Q: The target is an acyl carrier protein from an unclassified Pseudomonas: MDILSVELEIDRQVICVLAATLFVGRRQVEVESRLVEDLYMDSISMVEVVMALNEMFGIELSESGVEEWKTVKDICILVREMSLMR

The starting design is a 92-residue minibinder: ELKEIKEKIKELKEKVEEGDPELFPEQYDDIRELHRQLRILRREAPEEELEEIDEAMEKLREILKTFMANVLTSGGGFNSQNRLRYRILSRR

Folding the sequences together gives this model.
Amino acid sequence: MDILSVELEIDRQVICVLAATLFVGRRQVEVESRLVEDLYMDSISMVEVVMALNEMFGIELSESGVEEWKTVKDICILVREMSLMR
Amino acid sequence: ELKEIKEKIKELKEKVEEGDPELFPEQYDDIRELHRQLRILRREAPEEELEEIDEAMEKLREILKTFMANVLTSGGGFNSQNRLRYRILSRR
């Protein structure tokens, strides 16, 4: 599996986690979706998302990375970085 | 529906404030379920109910914050992810 295919699968899995955790349809979750404004993320759901992503990918998301989250793309980038750099 | 959720939140608050580590998994599950119920209810609620639902959500957020503080102090040591979760809940 090449690196582009791995990254696309990571993105797909992140989208699945967000849809399940935020209780929204998968079609509502797009790479450019804004977490608060479009997906209505609150601080409780952010905790759940961090926990779910850490478990699914076997990673430990950094505080500085999570602080900068605004869009789904931001999450995908951080998860790719933490998963592939191991 | 909302009334039942609010009563469950009050009961959960008292249990979480006791800080019993044996109840932590059960309490986290209860918090998650009440959060799920509030989010579903909010999605379909008429506009005049939104303030009351958001008040309940805020109370649940404070419960989770207390819960995470209990986890941090229960002798589990320095878990960076639990500190991160506590900070997420404290941002206002």
């Amino acid at each position: 599996m090449d690196i582009l295919s791995v990254e696309l699968e990571i993105d797909r899995q992140v989208i699945c986690v967000l849809a399940a955790t935020l209780f929204v349809g998968r079609r509502q979750v797009e790479v450019e979706s804004r977490l608060v404004e479009d997906l209505y993320m609150d601080s409780i759901s952010m905790v759940e998302v961090v926990m779910a992503l850490n478990e699914m990918f076997g990673i430990e998301l950094s505080e500085s990375g999570v602080e900068e989250w605004k869009t789904v793309k931001d999450i995908c980038i951080l998860v790719r970085e933490m998963s592939l750099m191991r | 529906e909302l009334k039942e959720i609010k009563e469950k939140i009050k009961e959960l608050k008292e249990k979480v404030e006791e800080g019993d580590p044996e109840l932590f998994p059960e309490q986290y599950d209860d918090i998650r379920e009440l959060h799920r119920q509030l989010r579903i209810l909010r999605r379909e609620a008429p506009e005049e109910e939104l303030e009351e639902i958001d008040e309940a959500m805020e109370k649940l957020r404070e419960i989770l914050k207390t819960f995470m503080a209990n986890v941090l102090t229960s002798g589990g040591g320095f878990n960076s992810q639990n500190r991160l979760r506590y900070r997420i809940l404290s941002r206002r």

Where do they meet?

A: Binder helices 2, 3 and 4 gather around a mostly helical site. The target offers hydrophobic I44, M46, V47 and M51, acidic D42, E48 and E63, and exposed backbone at L22, F23 and Y40. All structures and outcomes here are computed predictions, with no laboratory measurement behind them.

Q: What does L89→F do in binder helix 4?

A: L89 rests against target S43, I44 and V47. With phenylalanine, the modelled interaction gets weaker. The binder shifts and F89 finds no lasting partner, perhaps because the ring is too bulky for leucine's place. The starting design remains the template, meaning the best design so far, on which each mutant is built.

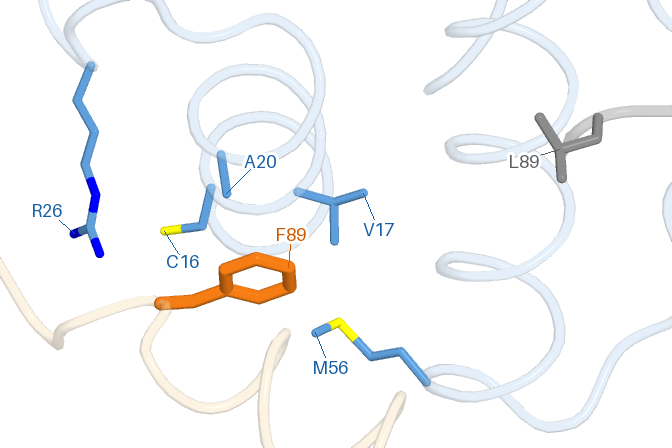
L89→F, with the old binder overlaid on the new pose, shows the old side chain in gray, the new in orange, and target C16, V17, A20, R26 and M56 in blue. These views use one predicted model apiece and draw its polar contacts as dashes; the discussion ignores those that don't recur across predictions.

Q: And Q81→R, in the same helix?

A: Q81 hydrogen-bonds to target N54 and the backbone of target L61, and touches target E60. The swap is predicted to diminish binding. R81 holds no steady contact, and in the shifted pose binder R85 loses target V47 and M51. Another positive charge near R85 may unsettle this helix's placement.

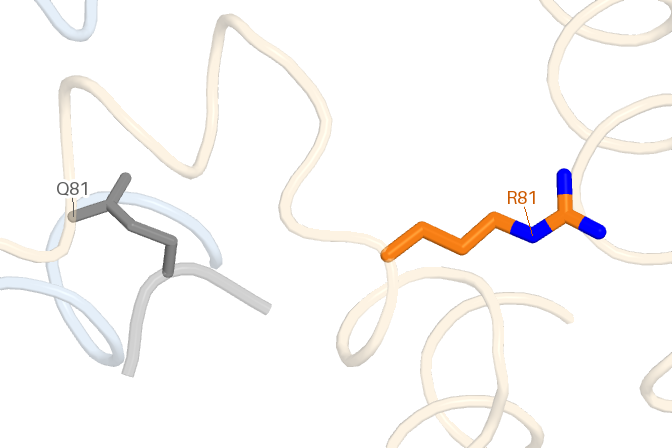
Q81→R is shown with the old binder overlaid on the new pose and no target residue near enough to draw.

Q: How does L84→K fare?

A: L84, also in helix 4, lies against target E63. The modelled interaction gets much weaker, and the mutant has no reliable placement on the target. Lysine could in principle pair with E63, but leucine's branched hydrocarbon surface may matter more.

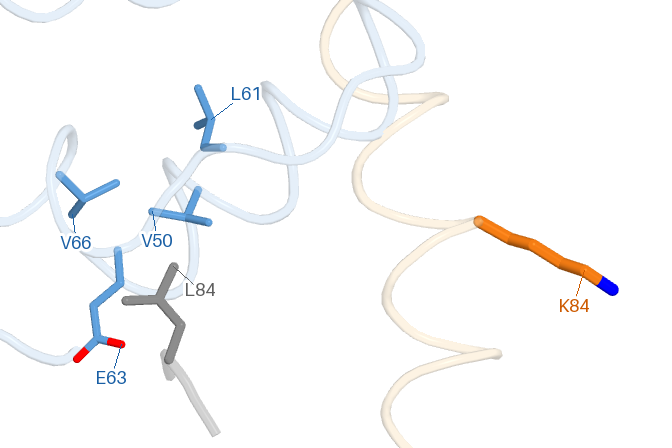
L84→K is overlaid on the earlier pose beside target V50, L61, E63 and V66.

Q: What about H35→Y in helix 2?

A: H35 hydrogen-bonds to target D42 and sits against I44 and S45. Tyrosine is predicted to diminish binding sharply. No dependable pose emerges; the longer side chain probably cannot fit there and still make histidine's hydrogen bond.

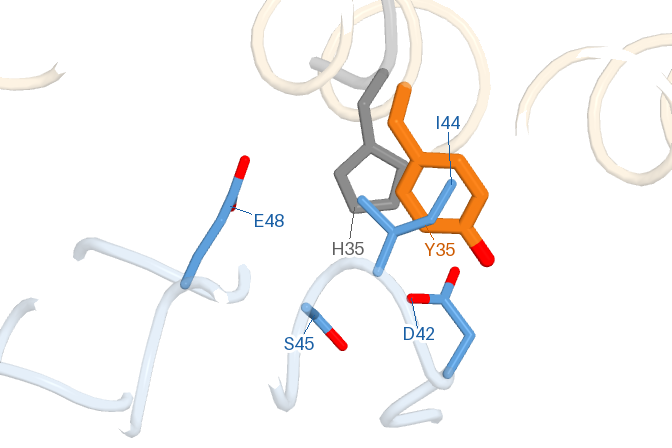
H35→Y is overlaid on the earlier pose beside target D42, I44, S45 and E48.

Q: What happens with L84→D?

A: This again replaces the leucine touching target E63, and the modelled interaction gets weaker. The binder's position becomes uncertain. Aspartate could repel E63, but since both charges do worse, lost hydrophobic surface is the simpler inference.

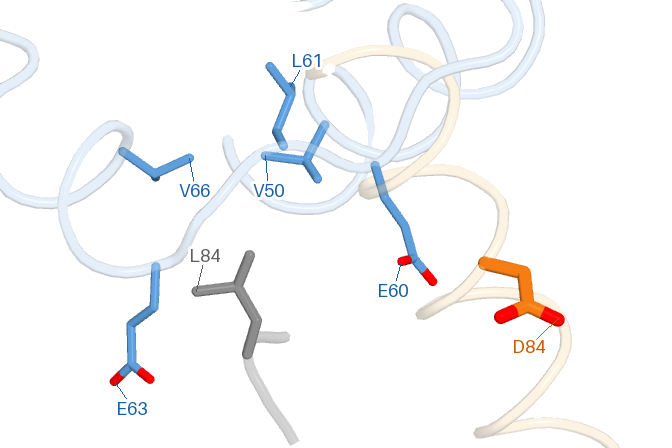
L84→D is overlaid on the earlier pose near target V50, E60, L61, E63 and V66.

Q: And Q81→E?

A: The glutamine contacts target N54, E60 and L61. Glutamate is predicted to boost binding, and this mutant becomes the template. E81 itself only grazes target M51, but binder L84 gains M51, binder I88 trades target S43 for V50, and binder R61 reaches S43. Binder Y28 loses M51. The benefit may come from helix 4 settling onto the hydrophobic patch, possibly steadied by attraction between its own E81 and R85.

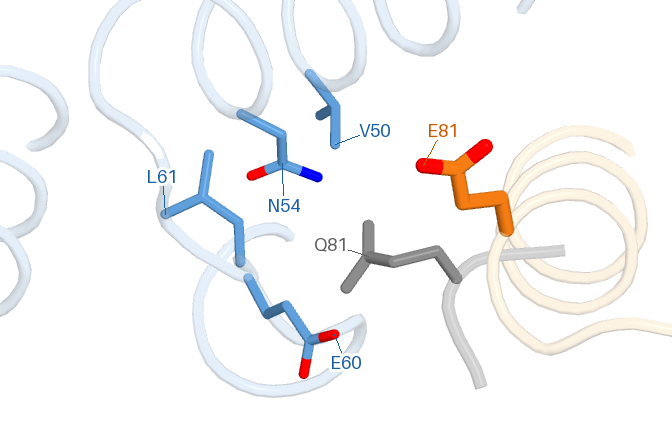
Q81→E appears with target V50, N54, E60 and L61.

Q: With E81 in place, what does H35→N do?

A: Here H35 hydrogen-bonds to target D42 and nestles against D42, I44 and S45. The modelled interaction becomes far weaker, with no trustworthy pose. Asparagine can hydrogen-bond but is shorter and lacks a ring. Together with the tyrosine mutant, this suggests the site needs histidine's particular size and geometry.

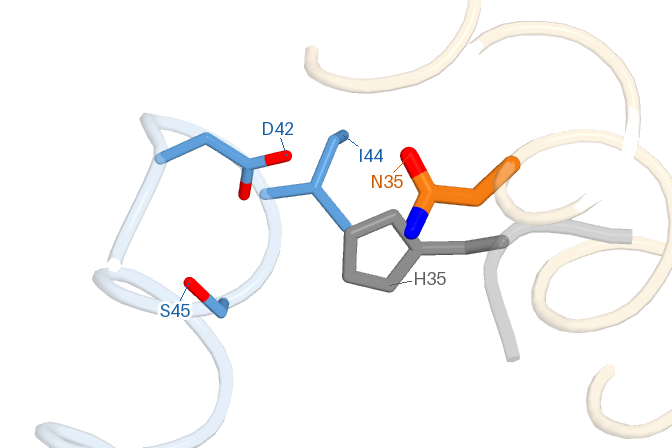
H35→N appears with target D42, I44 and S45.

Q: What about A69→G in helix 3?

A: A69 has no regular contact with the target. Predicted binding is essentially unchanged, and the template keeps alanine. Glycine makes no steady contact either, so the missing methyl group seems to matter little to the interface.

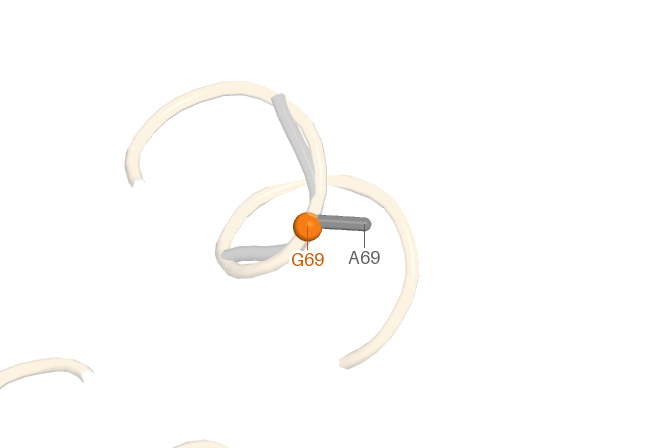
A69→G is shown with no target residue close enough to draw.

Q: How does Y28→V turn out?

A: In the template, Y28 on helix 2 hydrogen-bonds to target E48. The swap is predicted to diminish binding greatly. Valine has no lasting target contact, while binder L84 loses target M51 and binder I88 loses target V50. Tyrosine's reach may help position the binder as a whole.

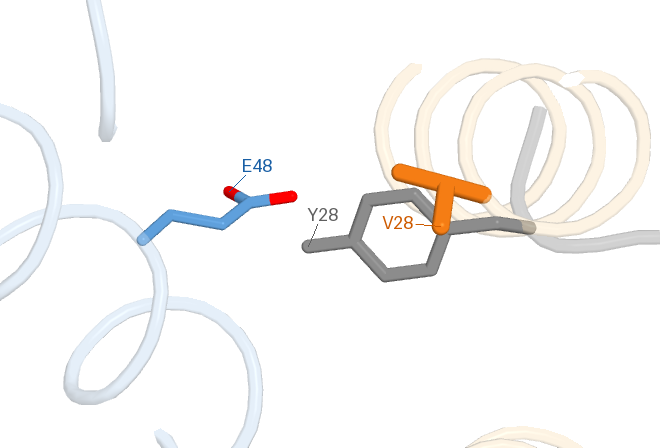
Y28→V appears with target E48.

Q: And L89→M?

A: L89 still touches target S43, I44 and V47. With methionine the modelled interaction gets much weaker, and the binder cannot be placed with confidence. Both this residue and phenylalanine are hydrophobic, so leucine's compact, branched shape is probably what suits the spot.

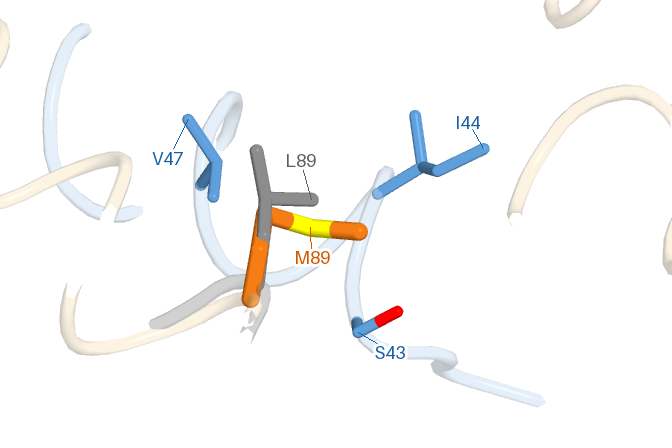
L89→M appears with target S43, I44 and V47.

Q: What comes of Y28→E?

A: This removes the tyrosine that bonds to target E48, and it is predicted to diminish binding severely. No reliable arrangement appears. Besides giving up the ring and hydroxyl, the swap would put two negative charges near each other, which may add to the cost.

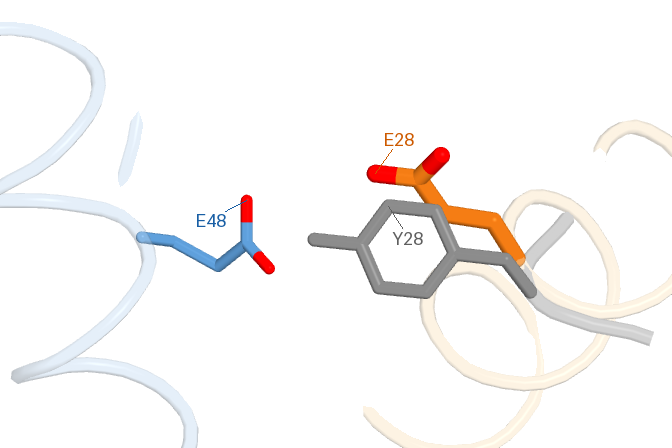
Y28→E appears with target E48.

Q: What does R39→K do in helix 2?

A: Binder R39 hydrogen-bonds to the target backbone at L22, L39 and Y40, leans on L22 and forms a salt bridge with D42. The modelled interaction gets far weaker. The binder adopts a different pose, where lysine just brushes D42. Charge alone seems insufficient: arginine's flat guanidinium group can span several backbone oxygens in a way lysine's single amine cannot.

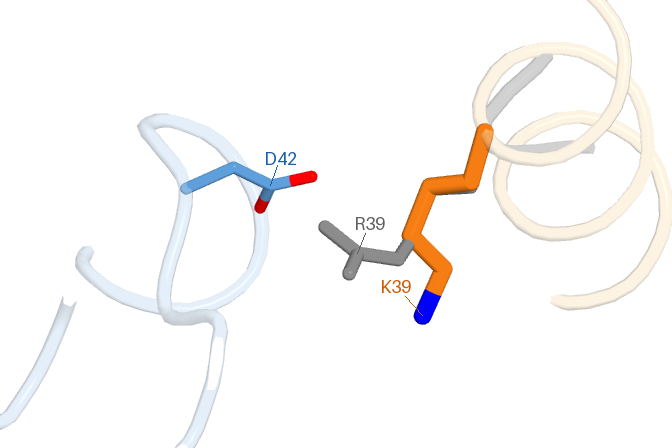
R39→K is shown with target D42, the old binder overlaid on the new pose.

Q: And I88→W in helix 4?

A: I88 sits among target M46, V47 and V50. Tryptophan is predicted to diminish binding greatly, leaving no convincing pose. Its double ring is probably too large for a hydrophobic space that isoleucine already fills.

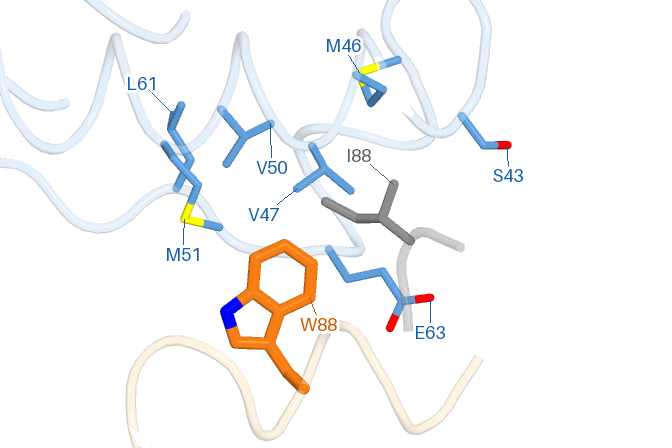
I88→W is overlaid on the earlier pose among target S43, M46, V47, V50, M51, L61 and E63.

Q: How about R39→F?

A: The arginine ties into the target backbone and D42. With phenylalanine the modelled interaction gets weaker. The pose shifts and the ring lies against target F23 and Y40. That aromatic packing may partly offset the lost hydrogen bonds, which would explain a smaller loss than with lysine.

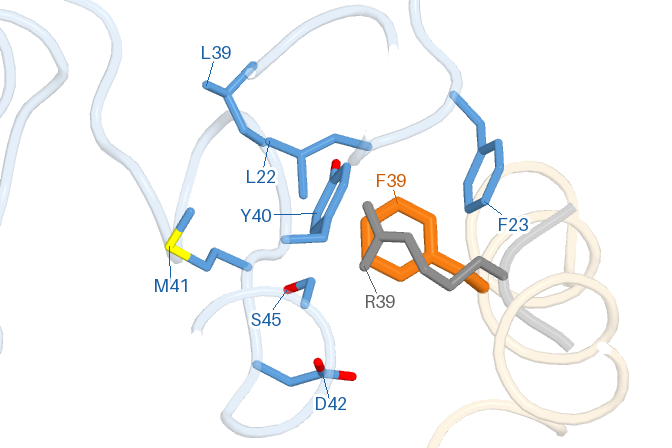
R39→F appears with target L22, F23, L39, Y40, M41, D42 and S45.

Q: What happens with Y28→T?

A: Y28's partner is again target E48, and the modelled interaction becomes much weaker. Threonine keeps a hydroxyl but makes no stable target contact, presumably because it is too short. All three replacements point to a need for tyrosine's long, hydroxyl-tipped ring.

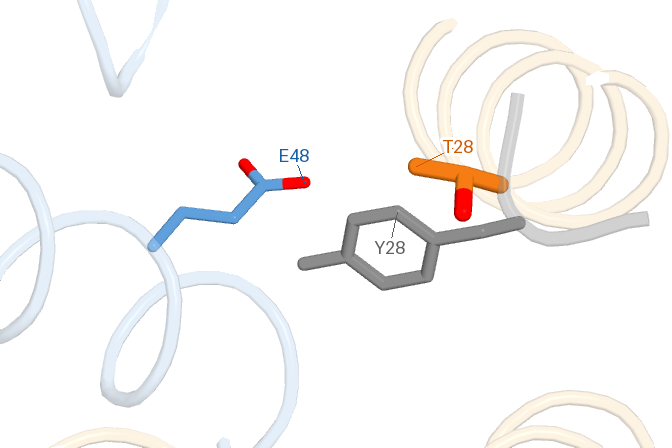
Y28→T appears with target E48.

Q: And R39→I?

A: This replaces the arginine contacting target L22, L39, Y40 and D42. It is predicted to diminish binding sharply. The binder sits differently, with isoleucine touching only target F23. As with lysine and phenylalanine, the likely problem is losing the hydrogen bonds to the target backbone.

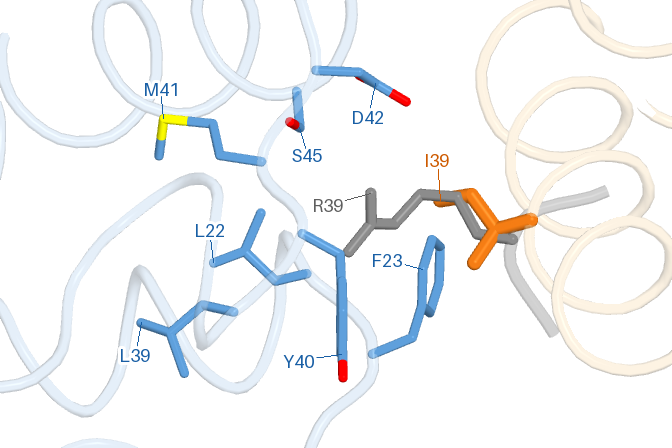
R39→I appears with target L22, F23, L39, Y40, M41, D42 and S45.

Q: What does R32→Q do?

A: R32, in helix 2, lies along target E48 and forms a salt bridge with it. The modelled interaction gets far weaker. Glutamine still touches E48 and hydrogen-bonds to the target's I44 backbone, and binder Y28 gains target V47 and M51. However, binder R39 loses its salt bridge to target D42, and binder R61 and L84 lose target S43 and M51, respectively. The new contacts apparently cannot make up for the charge pair and these other losses.

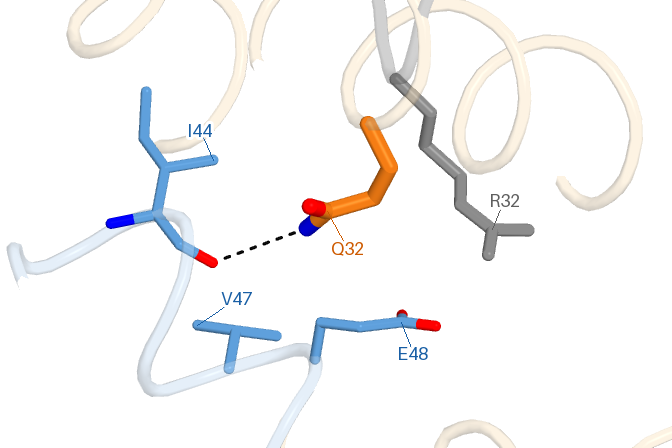
R32→Q appears with target I44, V47 and E48.

Q: What about L64→A in helix 3?

A: L64 rests on target I44. The swap is predicted to boost binding, and the mutant becomes the template. Alanine still touches I44. Binder R61 leaves target S43 to lie against D42 and form a salt bridge, while binder R39 gives up its own bridge to D42. A smaller side chain may let helix 3 settle more comfortably around I44.

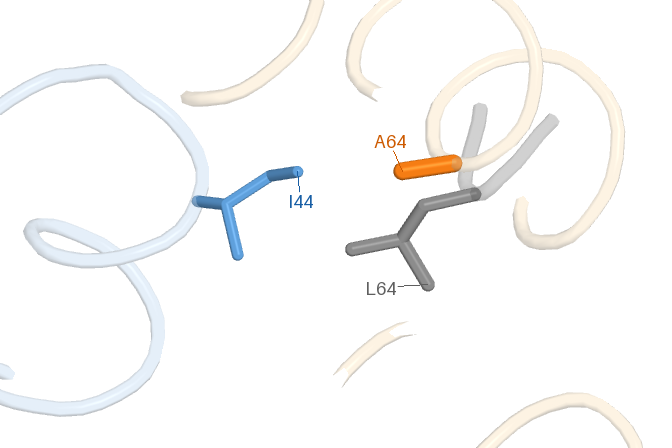
L64→A appears with target I44.

Q: Which design comes out best overall?

A: The one carrying L64→A/Q81→E, whose modelled interaction is far stronger than the starting design's and whose interface is confidently predicted: ELKEIKEKIKELKEKVEEGDPELFPEQYDDIRELHRQLRILRREAPEEELEEIDEAMEKLREIAKTFMANVLTSGGGFNSENRLRYRILSRR

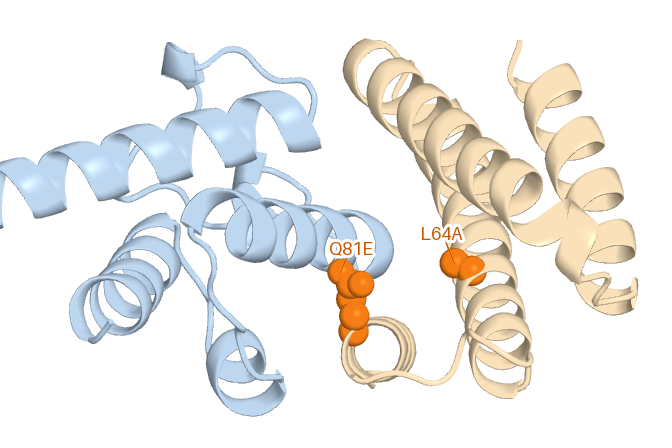
The whole final complex shows the target in pale blue and the binder in pale orange, with the side chains from L64→A/Q81→E as orange spheres.

Q: So what does this target want from a binder?

A: The predictions favor precise polar contacts from helix 2: R32 paired with target E48, H35 bonded to target D42, and R39 bonded to the target backbone at L22, L39 and Y40. They also favor tyrosine at binder position 28, although it shows no steady contact in the final complex. Binder R36 and R43 meet target F23, and binder R87 pairs with target E63, but no mutant tests these three.

On helix 4, they favor branched hydrophobic residues, L84, I88 and L89, over the target patch formed by I44, M46, V47, V50 and M51, with glutamate preferred at binder position 81. On helix 3, they favor a small residue, A64, beside target I44, with binder R61 reaching target D42.

They disfavor large rings at binder positions 88 and 89, either charge at 84, and arginine at 81, acidic though the target is. Even mild-looking swaps such as R39→K, H35→N and L89→M are predicted to be costly, which suggests that shape and reach matter here as much as chemical class.